Engineer: The target is a bacterial cupin type-2 domain-containing protein.

Target sequence: MPFKHQVLTDPIKGDVYEFLETAQDSQGERVSIKMTVKTKGQLVPMHLHMLQDEHFTVLSGQLTVLHEGKSQVLQAGDSIVLAKNQVHNHFNNHDEPVEFIQTVSPALDFDYFIENLINYTIDHQVKGGKFGLIQQLVTSKYIASKSYVAGIPIPVQNFLMNVVGPIAKLFGVKALYAEYCGINK

Starting minibinder: LSYEFLEKIYYAAKHDDKEYIKPIKEILDQIYKDNGGNGDKKEFEKAKKKAIKKAKKFKKEYRKQ

Computed backbone of the complex, before any changes:
């Protein structure tokens, strides 16, 4: 399980994640993560969160946000709310790193998912391994923090999750791995 | 990445592409190749057949215009 002040560093991109408030700290109300992102570019596709709102507050640098068909650049002190079911993305589009706080409400399993994602990247990406399509479908099927890519109908995404996920899980693919959590030493 | 595969399946289902089943079979076979080398192949093949039946049913339902 994630813990307050735990710091995770993506060994490939160098992005830094610090848990400011975990699901446990907030009794399930939210997860807050301080992020430092130096890698430029849109690293994930446009997406939505079905069950959770996001709040971003920029601490330093500039955060680019795509939301409701608009592009916005947030400066230090600026904030934005990205409501559930709204298609969005956020990324660094400048040479200097951006520092911001991402708060997800309600928490669900989002902090556990982030911890697992970063530690899984460390374990599998160092030797050219990838967080592959099968793993993405299993994780997306079984986590509570439901998210969908934009531009593909949700029924198609659910169909593929429902076909691939159970078979992969039958053969030992897990949605989240306990060995990638900070408490499993 | 996963967007490209999702888009491929969506396009094939929407347009009645003859190649709709093939990429689904391939990803299922990859599960066994990666994870089931010492597993029960009969159990895998049973689950795969059920999944392909679901895929054919999904395409039929999705092709409404």

Analyst: All structures and outcomes here are computed, not measured.

Engineer: Would E7L/I31V be a predicted gain or loss for binding?

Analyst: A large loss. The binder's E7, in helix 1, lies against target I152, while I31, in helix 2, meets target I134, I167 and A168. Valine may underfill that hydrophobic patch, but the variant has no reliable pose to show it. The starting design remains the incumbent.

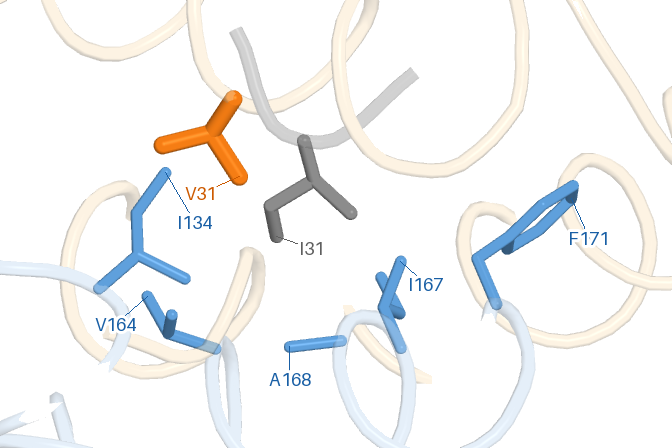
I31V overlaid on the earlier pose near target I134, I167 and A168, with the old side chain gray, the new orange and target residues blue. Only one of the repeated predictions is pictured each time, with dashes for its possible hydrogen bonds; the text goes by what most predictions agree on, which may be fewer bonds.

Engineer: Predict the effect of I27W/F44T on complex formation.

Analyst: It is predicted to be strongly disfavoured, with no dependable placement. I27, in helix 2, touches target L133, I134 and V164; F44, in helix 3, covers target I167 and F171. Tryptophan could crowd the first site, and threonine could leave the second exposed.

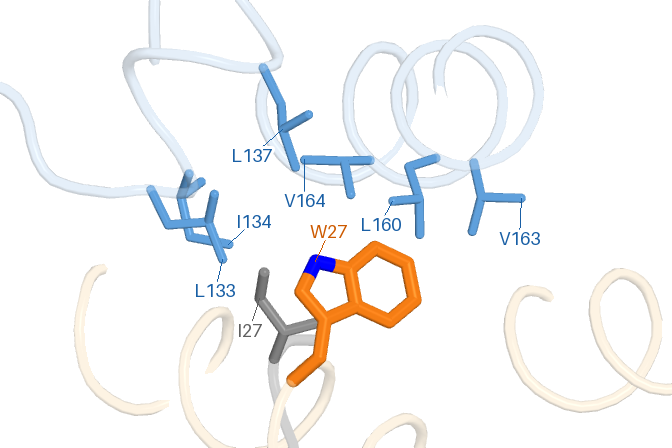
I27W beside target L133, I134 and V164.

Engineer: Is Y3L/I31M/F44Q an expected upgrade or downgrade?

Analyst: A steep downgrade, and the pose is uncertain. Y3, in helix 1, originally rests on target V149 and I152. Flexible methionine replaces branched I31, and polar glutamine seems a poor substitute for F44's ring, though no replacement is isolated.

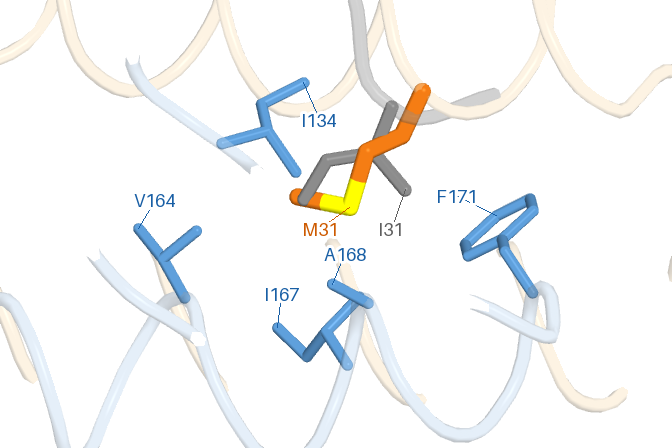
I31M near target I134, I167 and A168.

Engineer: Does I27L/E43L/A51G impair predicted binding?

Analyst: No, it improves it, and this becomes the incumbent. L27 keeps target L133 and I134 but releases V164. In helix 3, L43 meets target L170 as glutamate did, plausibly a better match for that nonpolar neighbour. Position 51 still only grazes target V163 and I167. Meanwhile, binder L28 gains both of those, and K54 gains V163. Glycine may allow closer packing, but the credit belongs to the set.

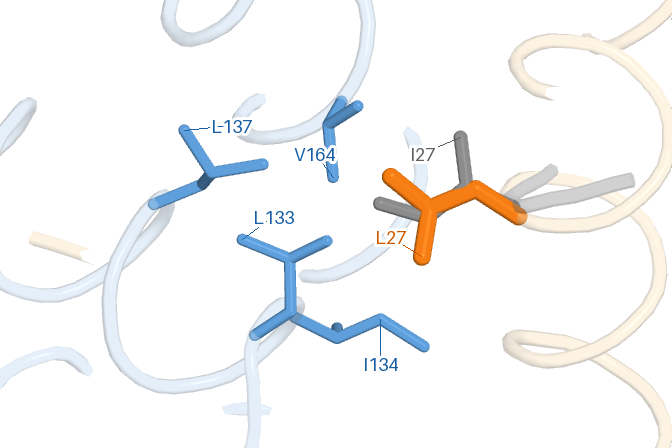
I27L beside target L133, I134 and V164.

Engineer: Up, down or flat: where does E7K/Y10I/L28Y send predicted binding?

Analyst: Far down. K7 hardly reaches target I152. In helix 1, I10 keeps target I152 and V156 but loses the ring's contact with P153. In helix 2, Y28 hydrogen-bonds to target V163's backbone and retains I167, but gives up packing against V163 and V164. Binder I9, I24 and I31 also lose contacts, suggesting that the hydrogen bond cannot repay the lost packing.

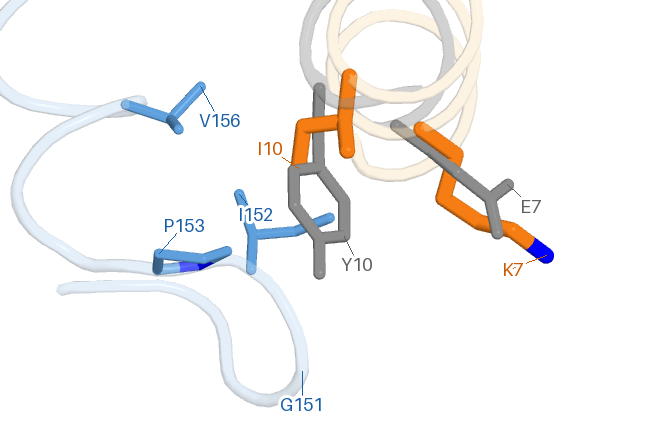
Y10I and E7K near target I152, P153 and V156.

Engineer: Is L27A/L43V/Y62R a modelled gain or loss?

Analyst: A heavy loss. A27 only brushes target L133 and I134, and V43 scarcely reaches target L170. Y62, in helix 3, lay against target V156, whereas arginine finds no stable partner. Other contacts shift too, but the shorter side chains probably leave gaps.

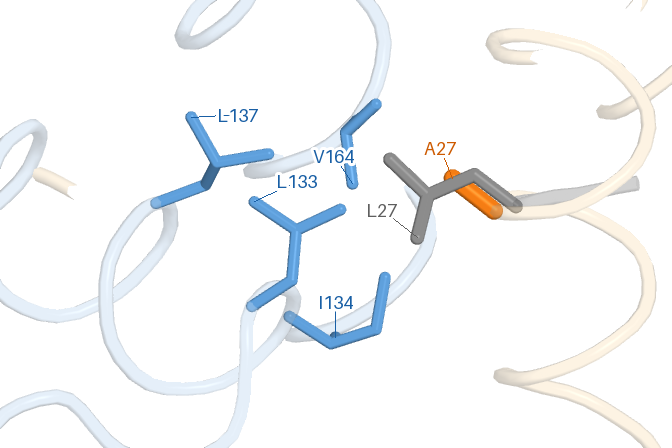
L27A near target L133 and I134.

Engineer: What is predicted for complex formation with I24V/L28N/F58M?

Analyst: It is strongly disfavoured, and no trustworthy pose emerges. In the incumbent, helix 2's I24 touches target F159, and helix 3's F58 spans target P155, V156 and F159. Both lose bulk, while asparagine brings polarity to L28's hydrophobic site. Any of these could matter.

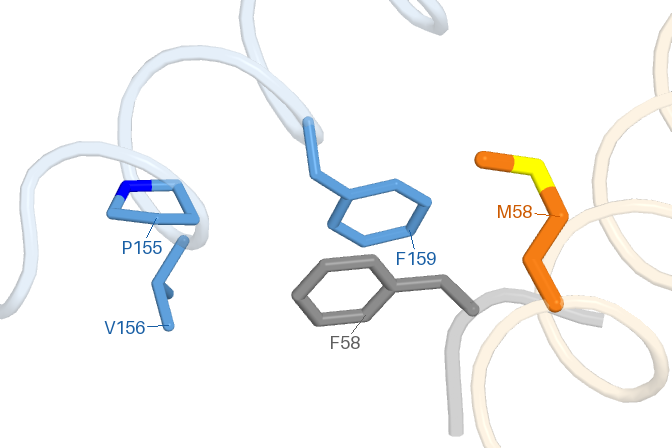
F58M overlaid on the earlier pose beside target P155, V156 and F159.

Engineer: Upgrade or downgrade in the predictions for L28Y/K54E/F58T?

Analyst: A major downgrade, with the binder's placement unresolved. Tyrosine may be too large for L28's site, and threonine too small to cover F58's. K54E reverses a charge in helix 3 beside target V163, but its share is unknown.

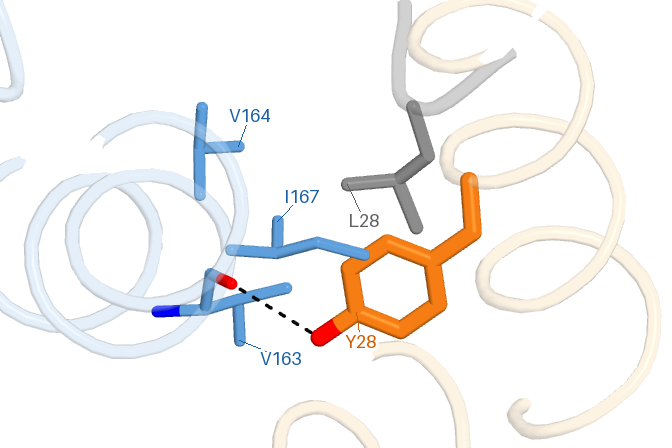
L28Y near target V163, V164 and I167.

Engineer: Is L1W/L27A/K48R expected to impair binding?

Analyst: Yes, severely, leaving no reliable pose. The incumbent's terminal L1 touches target Q136, L137 and Q157, with a backbone hydrogen bond to Q136. K48, in helix 3, merely skims target I167. Tryptophan might crowd the terminus, and alanine again removes bulk at 27.

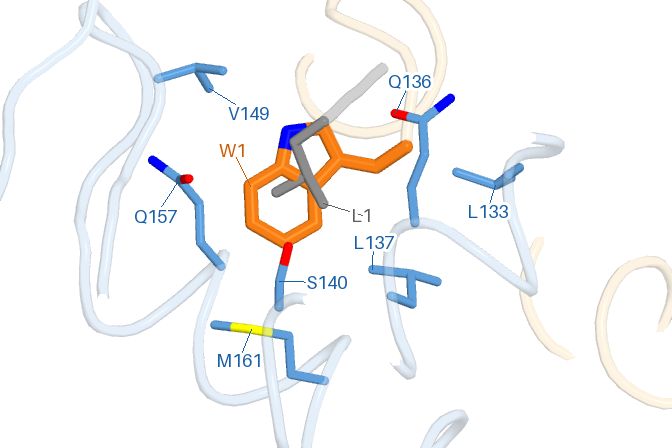
L1W near target Q136, L137 and Q157.

Engineer: Is predicted binding up, down or flat with E7Q/I31A?

Analyst: Sharply down. Q7 preserves the contact with target I152. A31 keeps target I134 but loses I167 and A168. Binder L28 also leaves target V163, although L27 gains V164. The truncation at 31 is the likelier cause, though it is not tested alone.

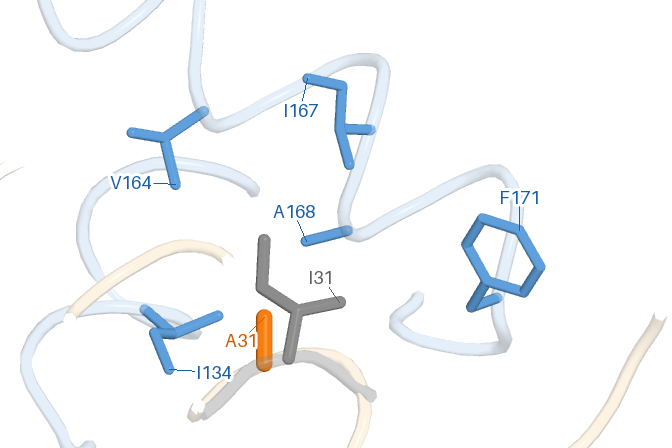
I31A near target I134, I167 and A168.

Engineer: Would N35M/G51F be a computed gain or loss?

Analyst: A large loss. M35, in helix 2, touches target F171 as asparagine did. F51 now presses against target V163 and I167, but binder I24 loses target F159 and K54 loses V163. The ring may act as a wedge, adding contact locally while displacing its neighbours.

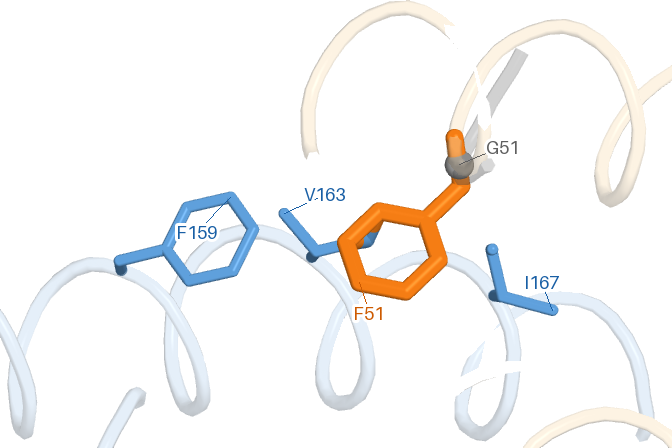
G51F beside target F159, V163 and I167.

Engineer: Predict how I9Q/L27R/Q30L affects complex formation.

Analyst: It is predicted to be heavily disfavoured, without a credible pose. In the incumbent, helix 1's I9 meets target L160, and helix 2's Q30 meets target I134. Leucine looks compatible there, but glutamine at 9 and arginine at 27 would put polar groups against hydrocarbon, a plausible penalty.

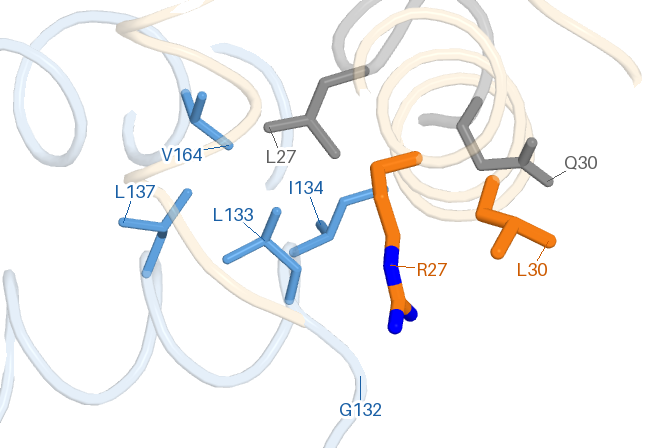
L27R and Q30L overlaid on the earlier pose near target L133 and I134.

Engineer: Is S2Q/F58Y a predicted upgrade or downgrade?

Analyst: A substantial downgrade. Q2, in helix 1, keeps serine's backbone hydrogen bond to target Q136 and adds contact with L133. Y58 hydrogen-bonds to target P155's backbone and retains F159, but stops packing against P155 and V156. The hydroxyl may pull the ring out of position.

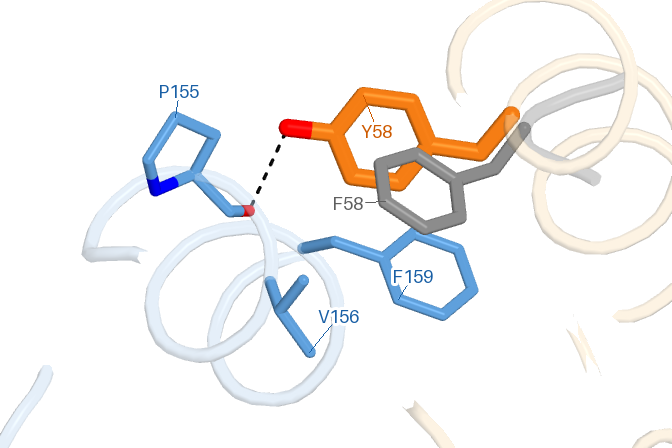
F58Y beside target P155, V156 and F159.

Engineer: Does E19L/Y20F/F44L impair modelled binding?

Analyst: Yes, greatly. Loop position 19 has no lasting target contact either way. F20, in helix 2, settles against target F159, which tyrosine only grazed. L44 retains target F171 but loses I167, and binder K54 leaves target V163. Leucine may lack the reach needed at 44.

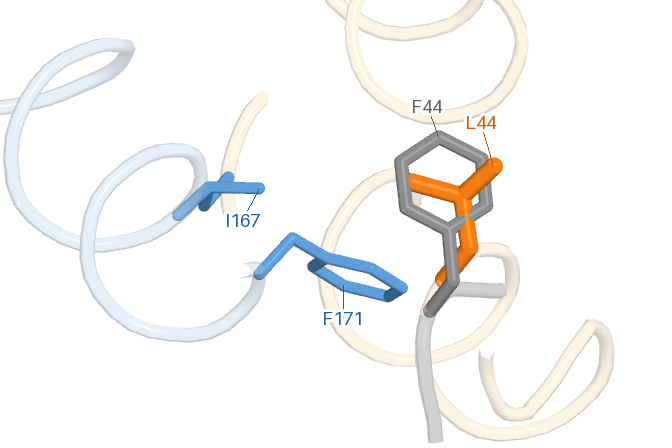
F44L near target I167 and F171.

Engineer: Up, down or flat for predicted binding with L1S/K54A?

Analyst: Up, making this the incumbent. S1 gives up leucine's target contacts, and A54 only brushes target F159 and V163. Binder S2 swaps its backbone hydrogen bond to target Q136 for a side-chain one, Y3 gains a bond to target A150's backbone, and L6 leaves target Q157. A smaller terminus may let helix 1 settle, but neither replacement is isolated.

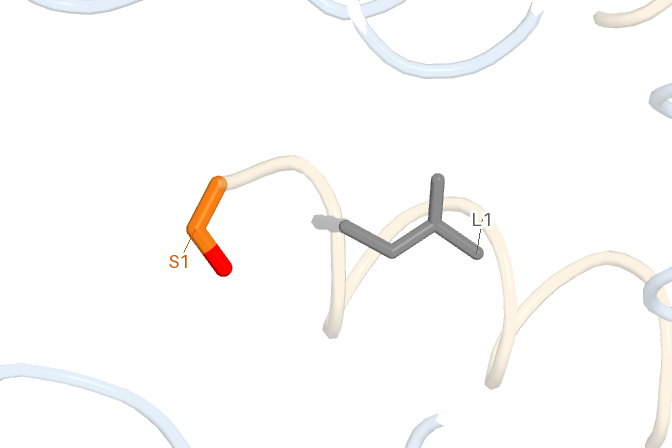
L1S, with the old binder overlaid on the new pose and no target residue close enough to draw.

Engineer: Is I24M/N35A an expected gain or loss?

Analyst: A big loss. M24 adds target L160 while keeping F159, and A35 nearly loses target F171. Despite new contacts with target L133 and L137, binder F5 leaves target L160, Y10 leaves I152, and L28 leaves V163. The longer methionine may disturb neighbouring packing.

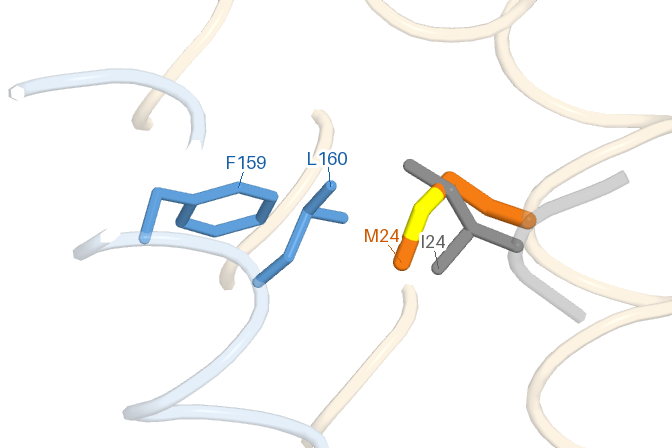
I24M beside target F159 and L160.

Engineer: What do you predict for complex formation with Y3L/N35A/K50Q?

Analyst: It is predicted to be essentially unaffected, so the incumbent stays. L3 loses the hydrogen bond to target A150 and only skims target P45, V149 and I152. A35 again barely reaches target F171, which binder L43 now contacts. Position 50, in helix 3, has no steady partner either way. This tolerance points toward I24M as the previous variant's problem, and cautions against crediting Y3's hydrogen bond for the earlier gain.

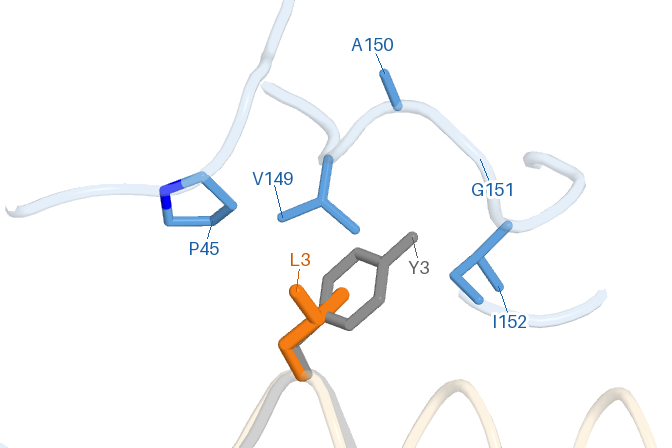
Y3L near target V149, A150 and I152.

Engineer: Which design is best overall?

Analyst: The one carrying L1S/I27L/E43L/A51G/K54A. It is predicted to bind far better than the start, with a confidently modelled interface.

Final sequence: SSYEFLEKIYYAAKHDDKEYIKPIKELLDQIYKDNGGNGDKKLFEKAKKKGIKAAKKFKKEYRKQ

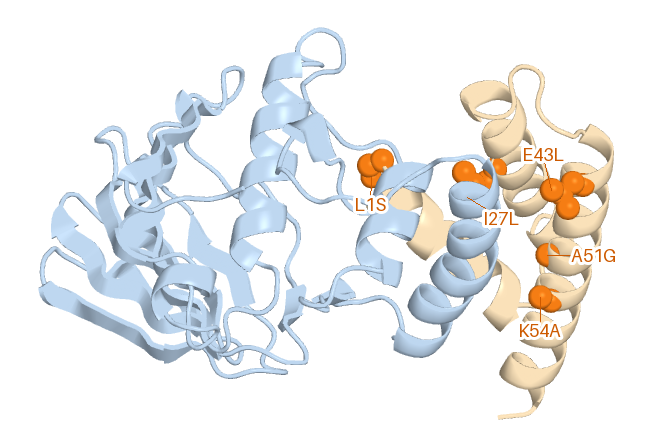
The final complex, with the target pale blue, the binder pale orange and side chains differing from the start as orange spheres.

Engineer: What does this target want from a binder?

Analyst: The predictions favour closely fitted hydrophobic side chains. Binder F5 and I9 cover target L160, while Y10 and F58 flank target V156. Aliphatic I24, L27, L28 and I31 meet target F159, L133, V164 and I134, respectively. L43 suits target L170, and F44 spans target I167 and F171. Small residues are favoured at binder positions 1, 51 and 54, while 3, 35 and 50 appear tolerant.

Because the replacements come in groups, these preferences are inferences. The predictions discourage shrinking the central hydrophobic residues or making them polar, adding bulky rings at 27 or 51, and trading packing at 28 or 58 for a hydrogen bond.